# Side-chain substitutions in a minibinder against QueH

The target was the epoxyqueuosine reductase QueH from Synergistota.

Target sequence: MKSLLLHICCAPDGTIPWTALIEEGYDVTGYFYGLNIHPEAEYIRRKEAVEKLASSLSRPLAIEPYDPQIWFKRTAILASEPEGGARCTLCFELQLEGAAKKAAELSYSWLCTTLTISPHKDPERINALGEAVATRYGLRWLHKVWRKNNGFVRSVKASHELGLYRQNYCGCSYSAKTTETRR

Starting minibinder: GEEEEMRRLLEEEGFEEEAIEQLLDLGLDPEAFRNVKEDDPEALEEVRDLANEMAGDPAFREEVERMKAQEDRMSPEAFFRYVMERVILFALR

Backbone model:
């Protein structure tokens, strides 16, 4: 059975990919990074939702110890970048690096991400980042475009059926948008 | 400007007039629409069909008002995804 670490960006986006990979015969462990999610109260809500998803599937979940200073130190030089730009690209890479390091520590062979389920994210860029990161850690990257075959819609429905917390912003303190503070 | 462009995009995708009138109040970004159309047309088609079915429902109009209240808390692309999610979830009620 092929061991695979699945990077889970959030619980709703993990519903369809996790079950699909189990059905494909992978021995799947989920991985939740979370250092990009602020404040800590929001991180806890999202972490608990991913734990609920893992429990519903009776599958193991690895959680990065919460130390958001690591994320802020790595992203500080890009603090002024617009959302969706270079800072967000680095954020995806940091999440995938955390997953790859964990997979290597567990002696896993395969790495995949849930990030390609979202309609507004570029799956070619995400898979290219994942391939590069996986290669650096001696892992095989599983190329998936999870939104295919109505995957986004199915994930929304699955998360509703499971009662999973749904976030309403990307997660980092830079992604909050207020009209009064954007001067 | 952008409202007329969004109306045209919604019309071209097959959204019906009553659904279009409700959705235009959200201030959706035409570029976000085009990106989703290119990248995930199946999800957009389902959202279109649902919005058309629900457009006469006063409860859906209230849901649109709730969605609009969140617009300032997201980028235009994230907001478009949020709207798609809320339309799908409303249909499951």

All structures and binding outcomes described here were computed, and none is an experimental measurement.

## Binder helices 3, 4 and 6

The first step, V36M, raised predicted affinity over the starting design. In binder helix 3, Val36 had only grazed the target's Pro119, whereas the longer methionine rested against it. Fuller contact with the nonpolar proline ring may have helped in this setting. The variant became the reference, meaning the best design so far, on which each new step was built and judged.

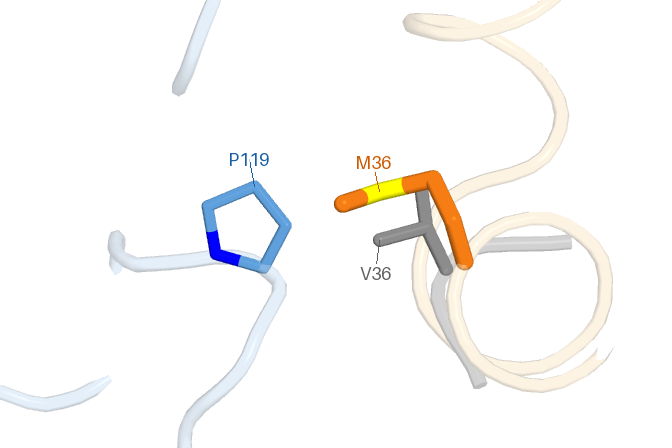
V36M beside target Pro119, with the old side chain in gray, the new one in orange and the target in blue. Dashes in these pictures mark polar contacts in a single prediction; a bond that most other predictions lack is treated as absent in the text.

With I88W, predicted affinity decreased sharply. Ile88, in binder helix 6, had lain against Val153, Val156 and Lys157 on a target helix. The tryptophan variant could not be placed reliably on the target, so its contacts are unknown, but the indole was plausibly too bulky for a surface that accommodated isoleucine. Ile88 stayed.

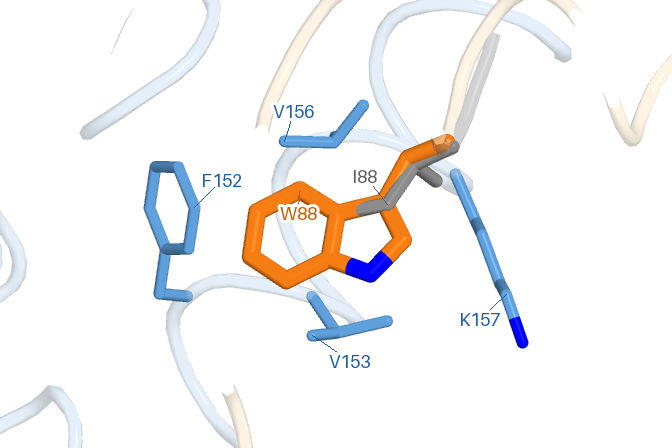
I88W laid onto the earlier design's pose, with target Phe152, Val153, Val156 and Lys157.

E42R, in binder helix 4, was far inferior to the reference by the score. Glu42 had formed a hydrogen bond to the backbone of target Asn150, a residue that arginine merely brushed. A carboxylate can accept a hydrogen bond from a backbone amide, while arginine's side chain is a donor, so this target loop probably favored an acceptor. The reference kept Glu42.

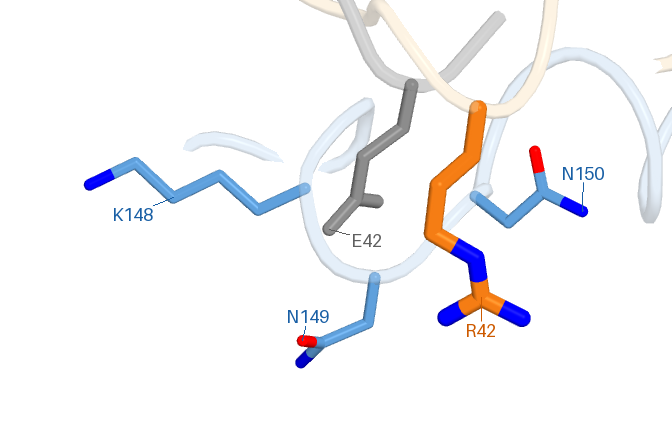
E42R next to target Lys148, Asn149 and Asn150.

## The binder's loops and helix 6

D40Y+M74Y changed two binder loops and was predicted to bind much more weakly. Asp40 had leaned on target Arg147; Tyr40 kept that contact, reached target Pro119 and Phe152, and hydrogen-bonded to the backbone of target Ile117. Binder position 74 exchanged a hydrogen bond from its backbone to target Arg182 for contact with target Asn168. These contacts do not readily explain so large a drop, and neither tyrosine can be blamed alone. Both were discarded.

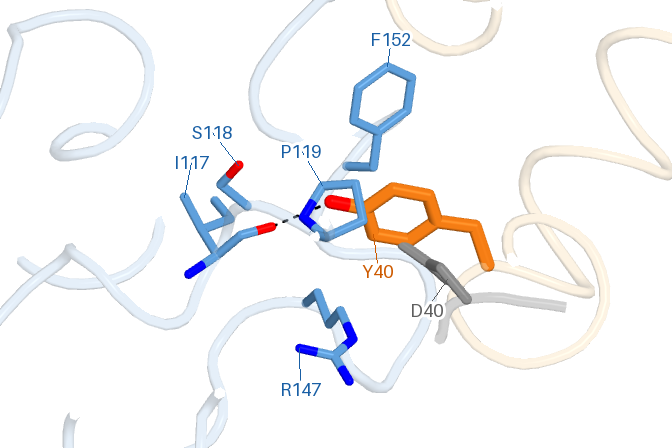
D40Y among target Ile117, Ser118, Pro119, Arg147 and Phe152.

Predicted affinity was also much lower with L89D, in binder helix 6. Leucine had covered target Val156 and His160. Aspartate gave these up for a salt bridge to target Arg166, and the binder's neighboring Ile88 lost touch with target Lys157. The ion pair apparently could not repay the lost nonpolar contact and the cost of taking a charge out of water, and Leu89 was retained.

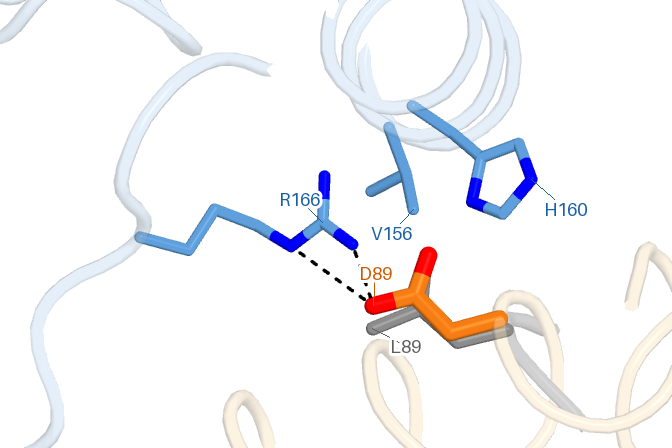
L89D with target Val156, His160 and Arg166.

E77K+Y82F, in the same helix, was expected to hurt binding. Lys77 settled against target His120, which Glu77 had hardly reached, while Phe82 lacked even the faint contact of Tyr82 with target Asn168. Binder Asp39 also came to rest against target Arg147. These small shifts gave no clear cause for the decline, and the pair was not carried forward.

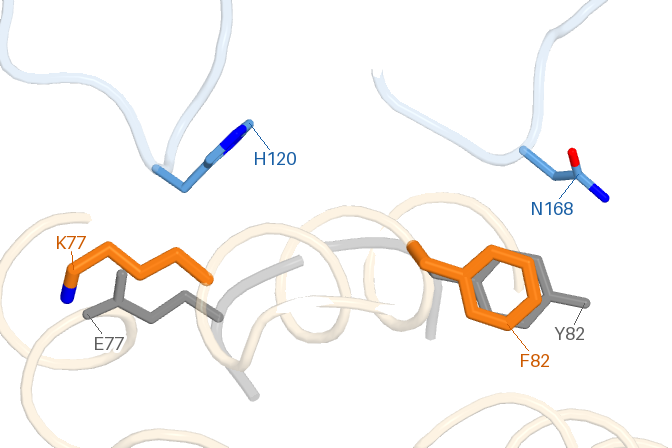
E77K+Y82F with target His120 and Asn168.

## Around the target's Asn150

The next step, E42L, decreased predicted affinity. Leucine only skimmed target Asn150 and had no polar group to replace the glutamate's hydrogen bond. Elsewhere, binder Asp39 traded its backbone hydrogen bond to target Arg147 for simple contact, and binder Ser75 and Phe80 met target Glu83 and His120, respectively. As with arginine, the missing acceptor was a likely cause, though the penalty was smaller. Glu42 remained.

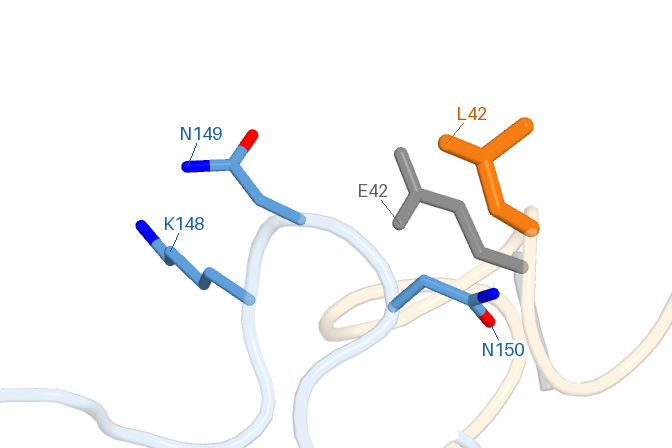
E42L beside target Lys148, Asn149 and Asn150.

E46D+E85D was far inferior by the score. In helix 4, binder Glu46 had hydrogen-bonded to target Asn150, touched Val153 and formed a salt bridge with Lys157. In helix 6, binder Glu85 had lain against target Phe152 and paired with Arg166. No dependable bound arrangement emerged for the variant. Aspartate keeps the charge but is a methylene shorter, so altered reach or its lower helix propensity may have mattered at either site. Neither substitution was kept.

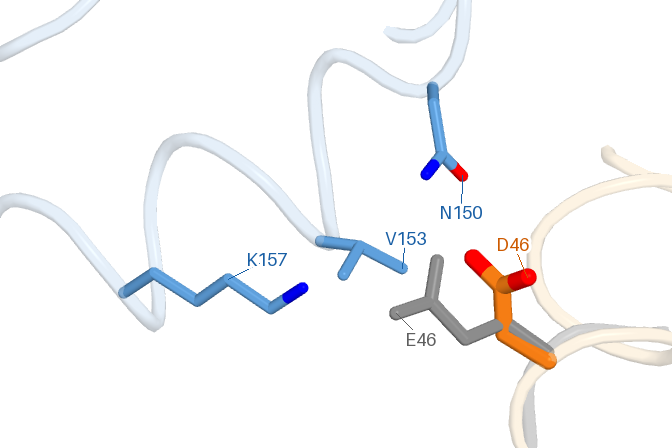
E46D superimposed on the earlier design's pose, with target Asn150, Val153 and Lys157.

## From the target's His120 loop to its Val153 helix

D39R+E77F was predicted to bind more tightly and became the reference. In binder helix 3, Arg39 preserved the backbone hydrogen bond that Asp39 had made to target Arg147, despite nearing that residue's positive charge. It also reached target His120 and formed a salt bridge with target Asp122.

Binder Phe77 lay against target His120 more fully than glutamate had. Meanwhile, binder Asn35 gained a hydrogen bond to that histidine's backbone, and binder Arg81 lost some contact with target Ser118. Both the charge pairing and the aromatic contact could have contributed, but this step did not separate them.

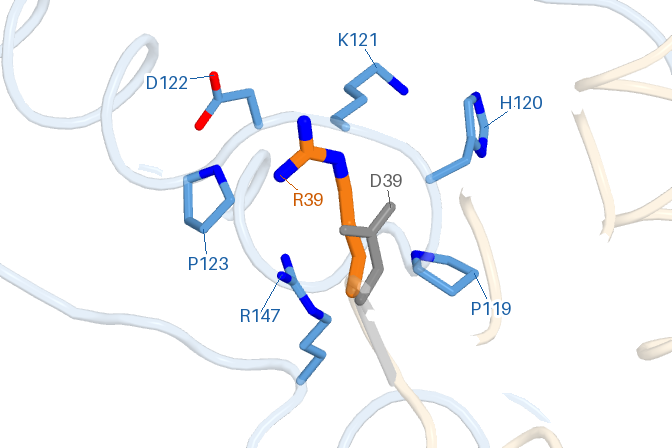
D39R with the target's Pro119 to Pro123 stretch and Arg147.

A43I, in binder helix 4, lowered predicted affinity greatly. Alanine had sat lightly by target Asn150, Phe152 and Val153, and isoleucine pressed against target Pro119 and Phe152. Binder Asp40 gained a salt bridge to target Arg147 but left Pro119, binder Met84 left target Phe152, and binder Asn35 lost its hydrogen bond. The larger side chain seems to have crowded out its neighbors, and the reference kept Ala43.

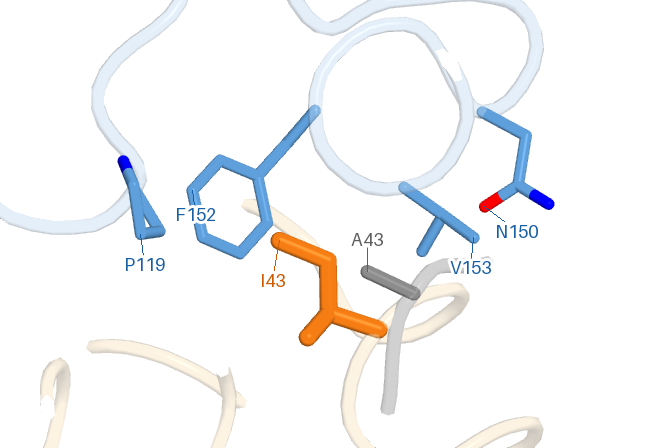
A43I amid target Pro119, Asn150, Phe152 and Val153.

One turn along that helix, E46T was superior by the score and was carried forward. Threonine retained the hydrogen bond to target Asn150 and the contact with Val153, but gave up the salt bridge to Lys157. Binder Glu42 now also touched target Asn149 and hydrogen-bonded to its backbone. Threonine's hydroxyl and methyl groups may suit this partly polar, partly nonpolar spot, a combination that the earlier aspartate did not offer.

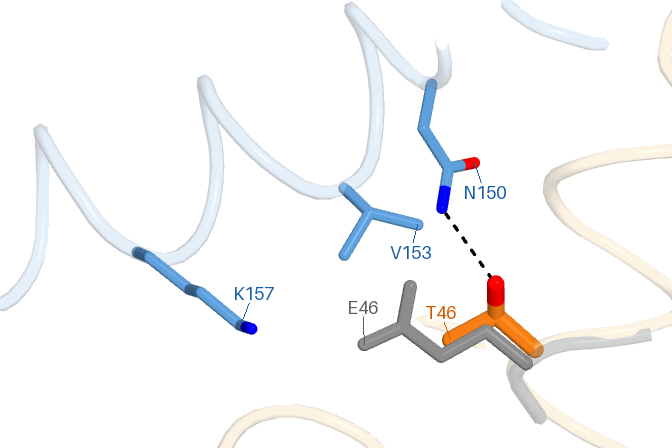
E46T facing target Asn150, Val153 and Lys157.

Against this new reference, E42T+M84I was expected to hurt binding badly. Thr42 still touched target Asn150 but lost the glutamate's hydrogen bonds to the backbone of target Asn149 and Asn150. Binder Thr46 lost its bond to Asn150 too. In helix 6, Ile84 contacted target Phe152 as methionine had. The earlier results at position 42 make the short threonine the likelier cause, although Ile84 may have shared in it. The pair was dropped.

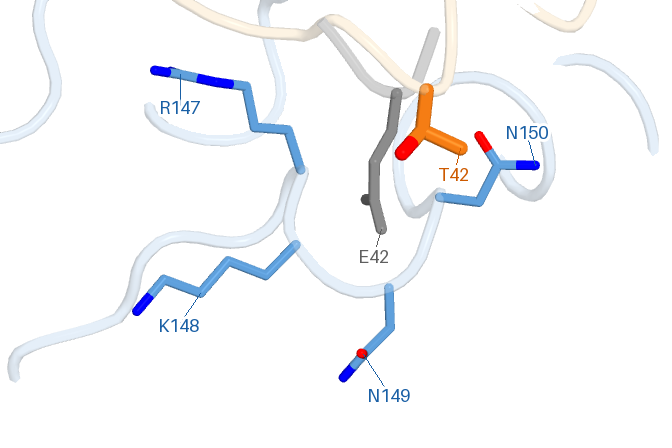
E42T alongside target Arg147, Lys148, Asn149 and Asn150.

## Near the target's Asp122 and Asp13

Predicted affinity was lower with R39Y+R81E. Tyr39 spread along the target loop from His120 to Pro123 and kept the backbone hydrogen bond to target Arg147, but lost the salt bridge to Asp122. In helix 6, binder Arg81 had paired with target Asp13, hydrogen-bonded to Ser118 and touched Pro119 and Phe152; Glu81 simply touched target His120 and Phe152. New contacts from binder Ala78 to target Tyr169 and from binder Ile88 to target Phe152 evidently did not compensate, and the reference stood.

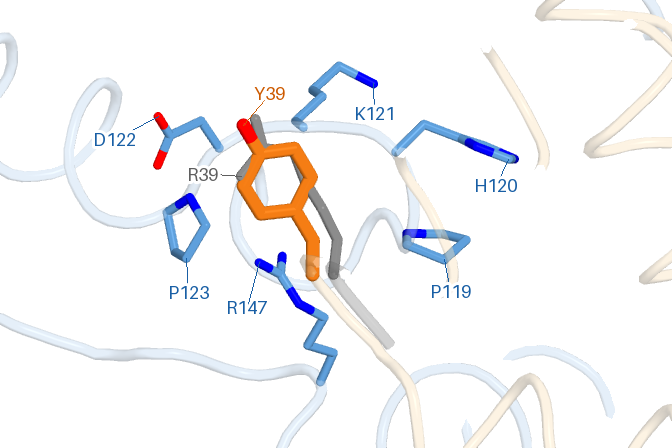
R39Y with the target's Pro119 to Pro123 stretch and Arg147.

R81E alone left predicted affinity essentially unchanged, and Arg81 was retained. Glutamate lost the salt bridge to target Asp13 but hydrogen-bonded to target Ser118 and His120, and removed a positive charge from beside target Lys121. These effects may have roughly canceled, even as binder Glu42 and Glu85 eased away from target Asn149 and Phe152, respectively. The result pointed to R39Y as the likely liability in the previous step, perhaps through the lost pairing with target Asp122.

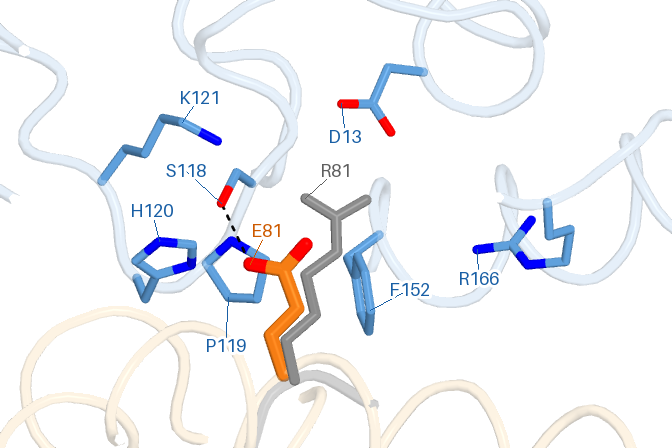
R81E surrounded by target Asp13, Ser118, Pro119, His120, Lys121, Phe152 and Arg166.

## Binder helix 3 and the end of helix 6

With M36V+L92V, predicted affinity increased, and both substitutions were kept. Val36 now rested against target Pro119 as methionine had, so the longer side chain may no longer have been needed in this altered background. In helix 6, binder Val92 maintained leucine's contact with target Lys157 but not with target His160. The contacts do not explain the gain, and neither substitution can be credited separately.

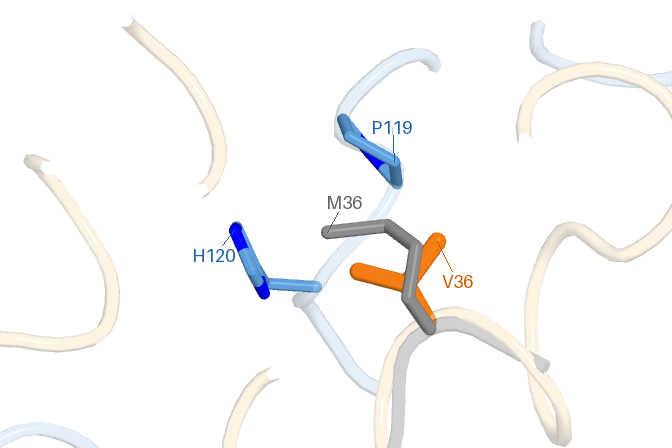
M36V near target Pro119 and His120.

## The whole interface

That last variant was the best overall, with much higher predicted affinity than the start and a confidently modeled interface. Its net substitutions were D39R+E46T+E77F+L92V.

Final minibinder: GEEEEMRRLLEEEGFEEEAIEQLLDLGLDPEAFRNVKERDPEALETVRDLANEMAGDPAFREEVERMKAQEDRMSPFAFFRYVMERVILFAVR

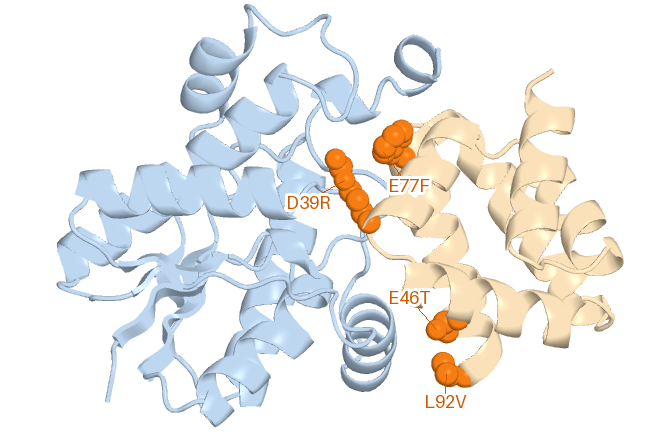
The final complex, with the target in pale blue, the binder in pale orange and side chains that differ from the start as orange spheres.

Along the target helix from Phe152 to His160, the predictions favored medium-sized nonpolar side chains, particularly binder Ile88 and Leu89. At the target's Asn149 and Asn150, they favored a glutamate at binder position 42 to bond with the backbone, a small alanine at 43 and a threonine at 46.

Around the target's His120 loop, the preferred binder had Arg39 paired with target Asp122 and a nonpolar residue at 36 that reached target Pro119. Binder Phe77 and Val92 belonged to favorable pairs but were never tested alone, and position 81 tolerated either arginine or glutamate.

The predictions argued against extra bulk at binder positions 43 and 88, an acidic residue at 89 and each replacement tried for Glu42. They also disfavored tyrosines together at 40 and 74, and aspartates together at 46 and 85. A new salt bridge or a wider contact was no guarantee of higher predicted affinity, especially when it displaced existing hydrogen bonds or nonpolar contacts.